Engineer: The target is the probable xanthomonas secretion apparatus protein from Pseudomonadota: MGTDIDIVSLLRQVLQEIGCADKMDDVVSPHLPLCINLRDGSEIRIDTSSDGVLFIAPMPSVTEEILAHASTLLARFLLRPPNPLFSPCRPVIVWYEDGLSLQAQLIADAQRMPEFRDALEYFFDETCALLHIVRD

The starting minibinder is: SSFEERFERAVEEFVEALEELGLSIRAFLAFLAEAAQRGVDEERFVKLLSSAVESLRKGEDLEEAKKRFFEALREQ

Analyst: All structures and binding effects here are computed predictions, not experimental findings.

Engineer: Binder Glu42, in helix 3, forms a salt bridge with target Arg76 and rests against Leu79. Does Glu42Leu damage binding?

Analyst: It does; predicted binding suffers greatly. Leucine still touches both residues but cannot pair with arginine's charge, which probably explains much of the loss.

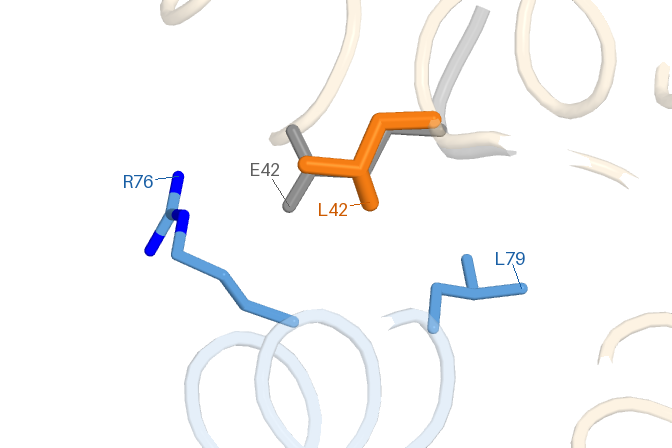
Glu42Leu beside target Arg76 and Leu79, with the old side chain gray, the new one orange and target residues blue. Throughout, dashed lines are the polar contacts of just the one model drawn; only those that persist from model to model count as bonds in the text.

Engineer: Binder Gln37, in helix 2, only grazes target Arg90. How would a version with Gln37Asp compare?

Analyst: Its predicted affinity is higher, and it becomes the baseline. Aspartate forms a salt bridge with that loop arginine, likely turning a marginal contact into a useful one.

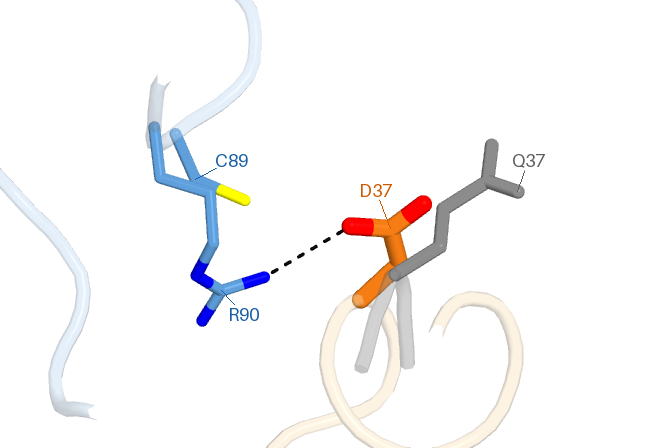
Gln37Asp with target Cys89 and Arg90.

Engineer: Binder Glu8 touches target Thr72, and Phe28 touches Ala75. Arg26 meets target Leu67 and Trp95 and hydrogen-bonds to the backbone of Tyr96 and Glu97. Would I regret ordering Glu8Ile, Arg26Lys and Phe28Leu together?

Analyst: Probably; modelled binding gets worse. Ile8 keeps its contact, but Lys26 holds only target Leu67, and Leu28 merely brushes Ser71. Losing arginine's hydrogen bonds and the aromatic ring could both matter.

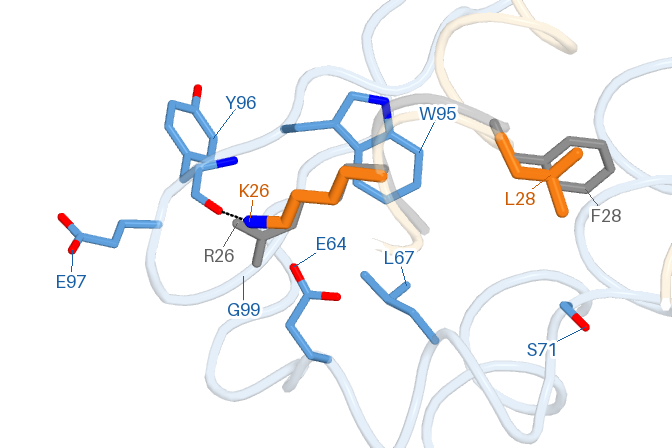
Arg26Lys and Phe28Leu with target Glu64, Leu67, Ser71 and Trp95 to Glu97.

Engineer: Binder Ser24, in a loop, hydrogen-bonds to target Glu64, while Glu8 meets Thr72 and Glu42 pairs with Arg76. What is the expected effect of Glu8Leu, Ser24Trp and Glu42Arg?

Analyst: They are expected to diminish binding sharply, and no reliable complex emerges. Arg42 could repel target Arg76, though the mutations cannot be separated.

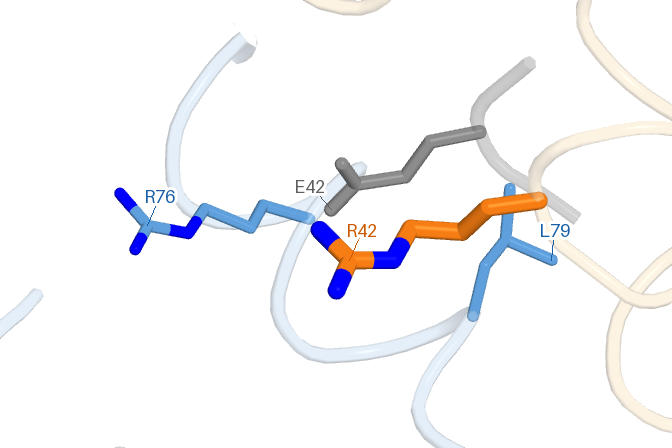
Glu42Arg with target Arg76 and Leu79.

Engineer: Binder Glu4 grazes target Arg76, and Ala36 touches Leu79 while its backbone hydrogen-bonds to Arg90. Does combining Glu4Arg, Ser24Phe, Ala36Arg and Glu42Met, which also alters the partners of target Glu64 and Arg76, retain, exceed or fall short of baseline binding?

Analyst: It falls far short in the prediction, with no dependable placement. Removing acids and adding arginines near the target's own arginines is plausibly unfavorable.

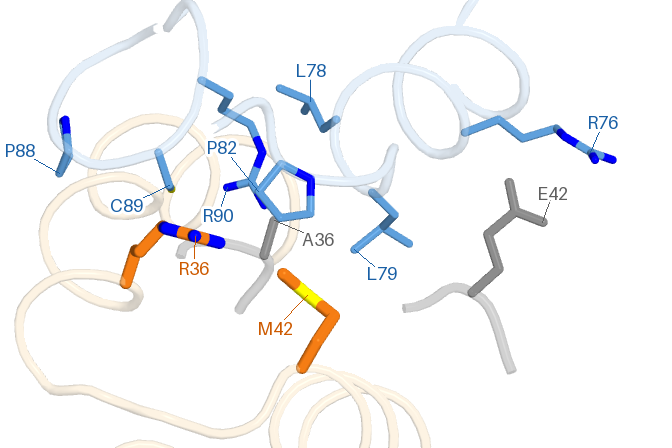
Ala36Arg and Glu42Met, laid onto the earlier design's pose, near target Arg76, Leu78, Leu79 and Arg90.

Engineer: Does binding rise with Ala36Lys alone, at that same spot by target Leu79 and Arg90?

Analyst: No, predicted binding falls steeply. Lysine keeps the backbone hydrogen bond and touches target Leu78 and Arg90, but brings a positive charge close to that arginine. Repulsion likely outweighs the contact.

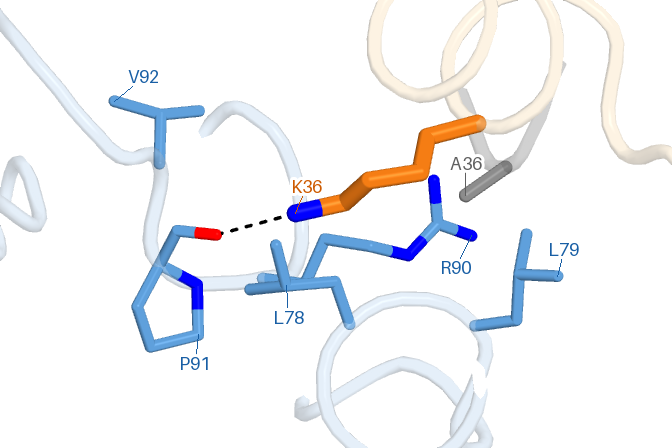
Ala36Lys with target Leu78, Leu79 and Arg90.

Engineer: Binder Leu29 lies against target Leu74, Leu78 and Trp95, and Glu4 skims Arg76. Binder Glu75 has no lasting contact. Do Glu4Asp, Leu29Ala and Glu75Ala damage binding?

Analyst: They don't; predicted binding improves, and all three enter the baseline. Asp4 forms a salt bridge with target Arg76. Ala29 hardly reaches the target, but binder Ile25 now meets target Leu74. The new charge pair or a closer fit may help, though no mutation is isolated.

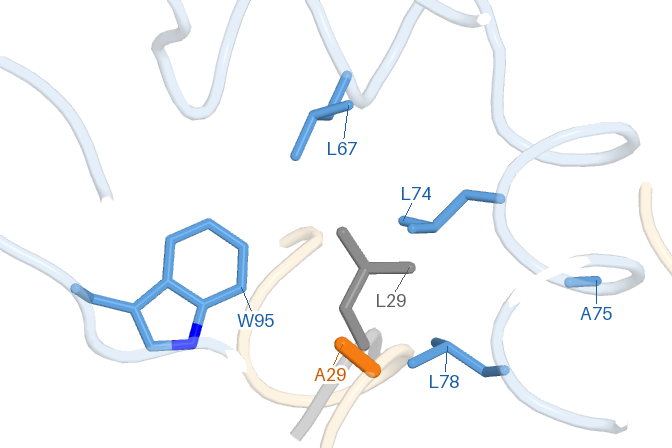
Leu29Ala with target Leu67, Leu74, Ala75, Leu78 and Trp95.

Engineer: Binder Phe7 sits against target Thr72, Ala75, Arg76 and Leu79, and Ile25 against Glu64, Leu67, Ala68 and Leu74. How would a version with Phe7Ile, Ile25Gln and Glu42Phe, replacing Arg76's glutamate partner too, compare?

Analyst: Its predicted affinity is much lower, with no convincing bound arrangement. Two hydrophobic contacts and a salt bridge change at once, so any could be responsible.

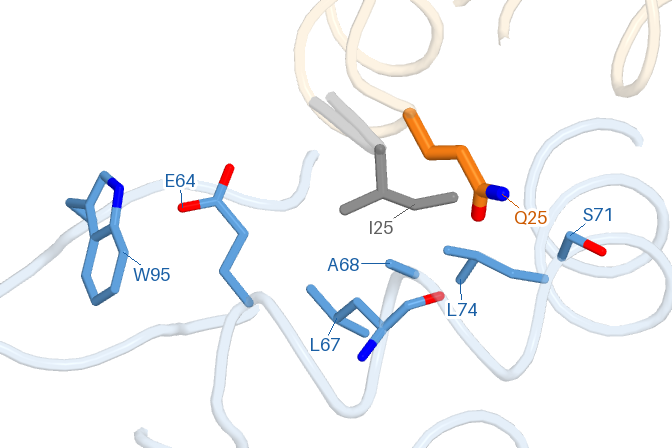
Ile25Gln with target Glu64, Leu67, Ala68, Ser71, Leu74 and Trp95.

Engineer: Would I regret ordering only Phe7Tyr, keeping a ring against target Thr72, Ala75, Arg76 and Leu79?

Analyst: Probably; predicted binding gets far worse, and the binder's placement becomes uncertain. Tyrosine adds just a hydroxyl, so this site may lack room or a hydrogen-bond partner for it.

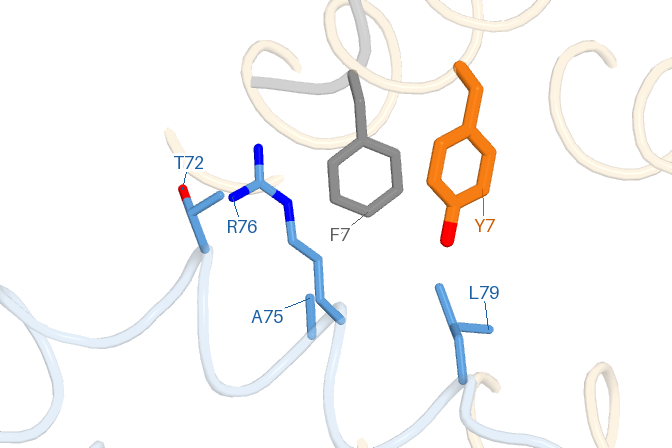
Phe7Tyr with target Thr72, Ala75, Arg76 and Leu79.

Engineer: Binder Phe28 contacts target Ser71, Leu74 and Ala75, and Ala29 skims Leu78 and Trp95. Binder Ala10 and Ala17 make no regular contact. What should I expect from Ala10Pro, Ala17Ile, Phe28Tyr and Ala29Leu?

Analyst: They are expected to diminish binding. Tyr28 hydrogen-bonds to target Ser71's backbone but leaves Leu74 and Ala75, while Leu29 meets Trp95. Proline may also disturb the binder's first helix, so the cause stays open.

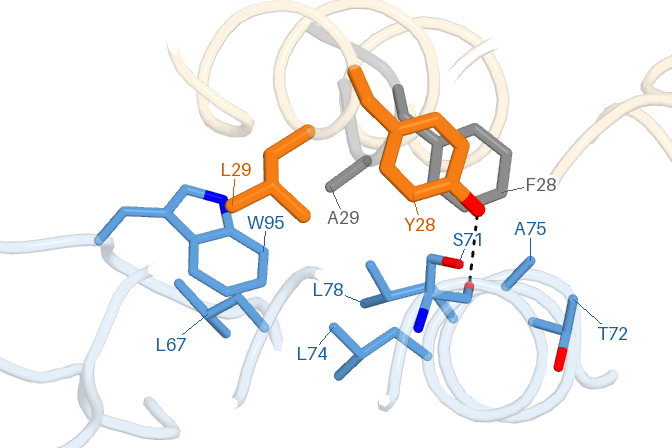
Phe28Tyr and Ala29Leu with target Leu67, Ser71, Leu74, Ala75, Leu78 and Trp95.

Engineer: Binder Leu32 nestles against target Ala75, Leu78 and Leu79, while Phe7 and Ile25 cover their largely nonpolar patches. Does a mutant with Phe7Tyr, Ile25Asp and Leu32Gln retain baseline binding?

Analyst: It falls well short in the modelling, without a trustworthy complex. Polar groups probably suit these patches poorly, but Phe7Tyr alone already gives such a predicted loss, so this says little about the others.

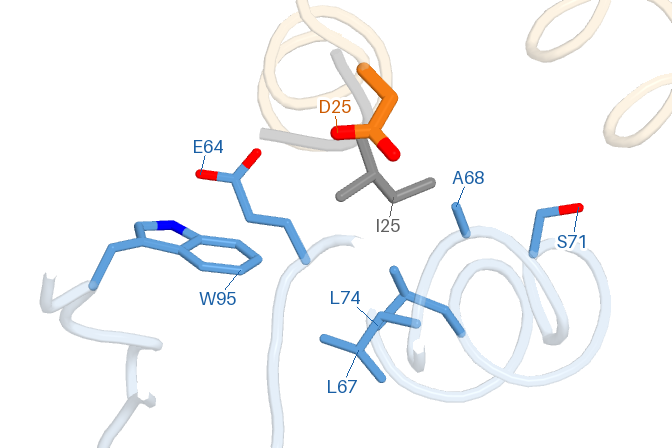
Ile25Asp, laid onto the earlier design's pose, with target Glu64, Leu67, Ala68, Ser71, Leu74 and Trp95.

Engineer: Does binding rise if Glu42Gly removes the side chain touching target Arg76 and Leu79?

Analyst: No, predicted binding falls. Glycine keeps no stable contact. Like leucine, it loses the salt bridge, suggesting that the charge matters. The contacts don't explain why leucine cost more against its own baseline.

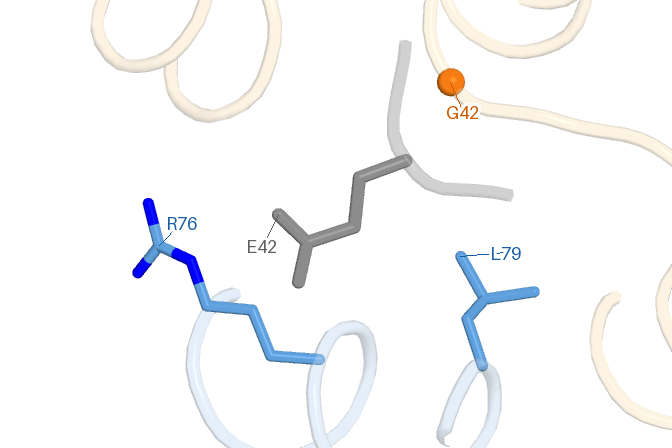
Glu42Gly with target Arg76 and Leu79.

Engineer: Binder Glu12, in helix 1, has no consistent target contact. Does Glu12Gln damage binding?

Analyst: It doesn't; predicted binding is stable, and the baseline stays. Glutamine hydrogen-bonds to target Ser71 and Thr72, but those bonds may simply replace bonds to water.

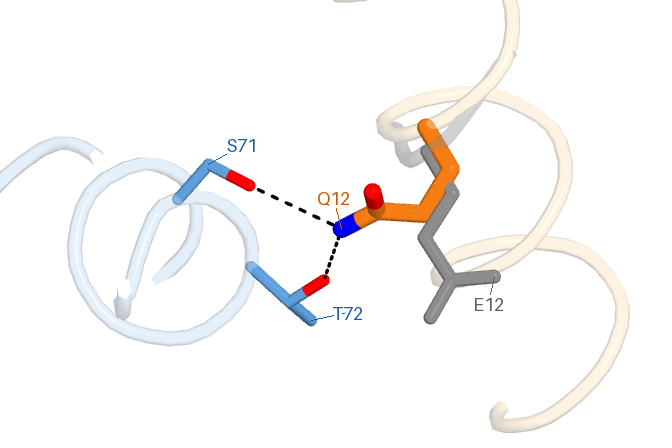
Glu12Gln with target Ser71 and Thr72.

Engineer: Binder Leu32 touches target Ala75, Leu78 and Leu79, and Val40 grazes Leu79. Binder Arg57 and Arg68 have no persistent contacts. How would Leu32Val, Val40Ala, Arg57Gln and Arg68Lys together compare?

Analyst: Predicted affinity is higher, so all four join the baseline. Val32 keeps the same partners, Ala40 remains marginal, and binder Ile25 gains target Ser71. Smaller side chains may let the helices settle closer, but the contacts don't reveal which mutation helps.

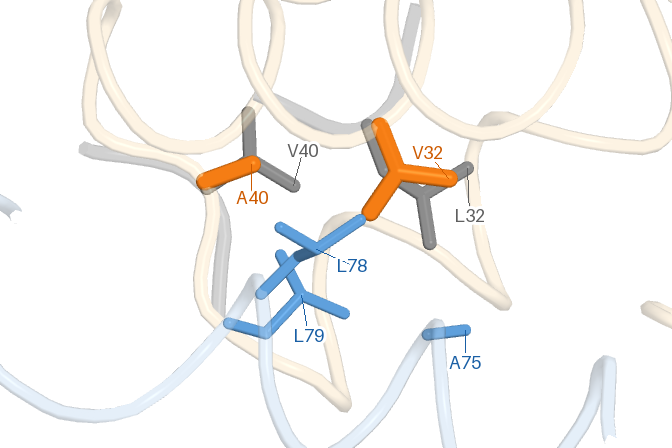
Leu32Val and Val40Ala with target Ala75, Leu78 and Leu79.

Engineer: Binder Glu8 leans on target Thr72. Would I regret ordering Glu8Gln?

Analyst: Not really; modelled binding is about unchanged, and Glu8 stays. Glutamine makes the same contact, which apparently needs no charge.

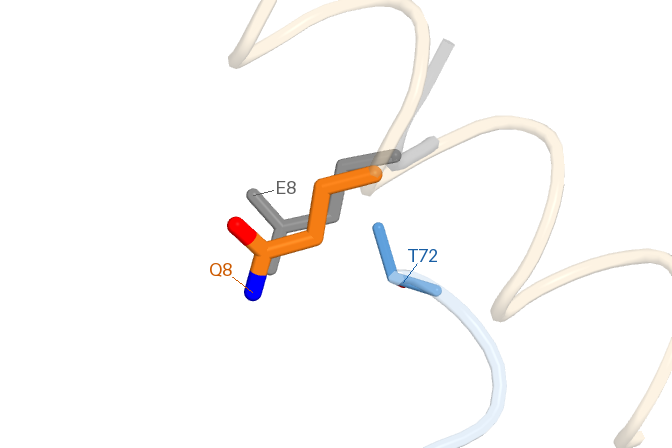
Glu8Gln with target Thr72.

Engineer: Binder Phe28 now rests against target Ser71 and Ala75. What is the expected effect of Phe28His?

Analyst: Essentially none is expected, so Phe28 remains. Histidine still touches target Ser71 and hydrogen-bonds to its backbone, perhaps offsetting the lost Ala75 contact.

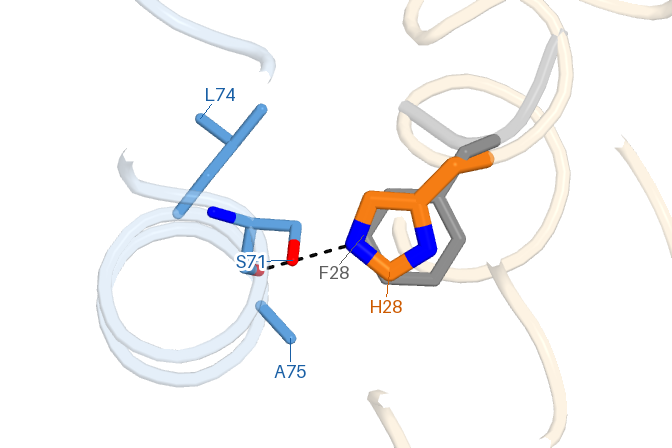
Phe28His with target Ser71, Leu74 and Ala75.

Engineer: Binder Asp4 has its salt bridge with target Arg76. Does Asp4Tyr retain, exceed or fall short of baseline binding?

Analyst: It retains it in the prediction, and the baseline is kept. Tyrosine lies against target Thr72 and Arg76, so ring contact may substitute for the charge pair.

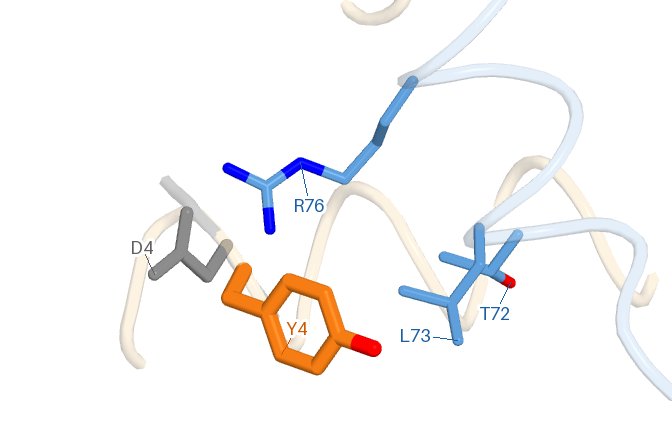
Asp4Tyr with target Thr72, Leu73 and Arg76.

Engineer: Which design is best overall?

Analyst: The one carrying Glu4Asp, Leu29Ala, Leu32Val, Gln37Asp, Val40Ala, Arg57Gln, Arg68Lys and Glu75Ala. It has a confidently modelled interface and is predicted to bind far better than the start: SSFDERFERAVEEFVEALEELGLSIRAFAAFVAEAADRGADEERFVKLLSSAVESLQKGEDLEEAKKKFFEALRAQ

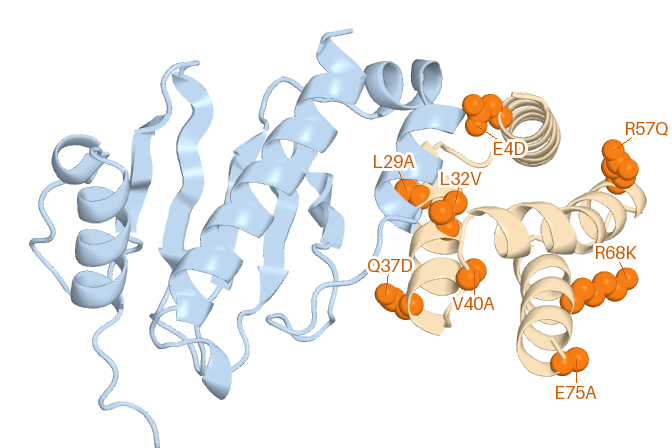
The final complex, with the target pale blue, the binder pale orange and side chains differing from the start as orange spheres.

Engineer: What does this target want from a binder?

Analyst: The predictions favor a hydrophobic face against the target's helical surface from Leu67 to Leu79, with acids for its arginines. Binder Phe7 appears especially exacting, supported by Val11, Ile25, Val32 and Phe45. Binder Glu42 pairs with target Arg76 and Asp37 with Arg90, while binder Arg26 complements target Glu64.

Small residues at binder positions 29, 32 and 40 appear in the favored designs, though only in combinations. Other positions are more forgiving: 4 accepts aspartate or tyrosine, 8 and 12 glutamate or glutamine, and 28 phenylalanine or histidine.

The predictions argue against adding a hydroxyl to binder Phe7, giving up the acid at 42, or replacing Ala36 with a positive side chain beside target Arg90.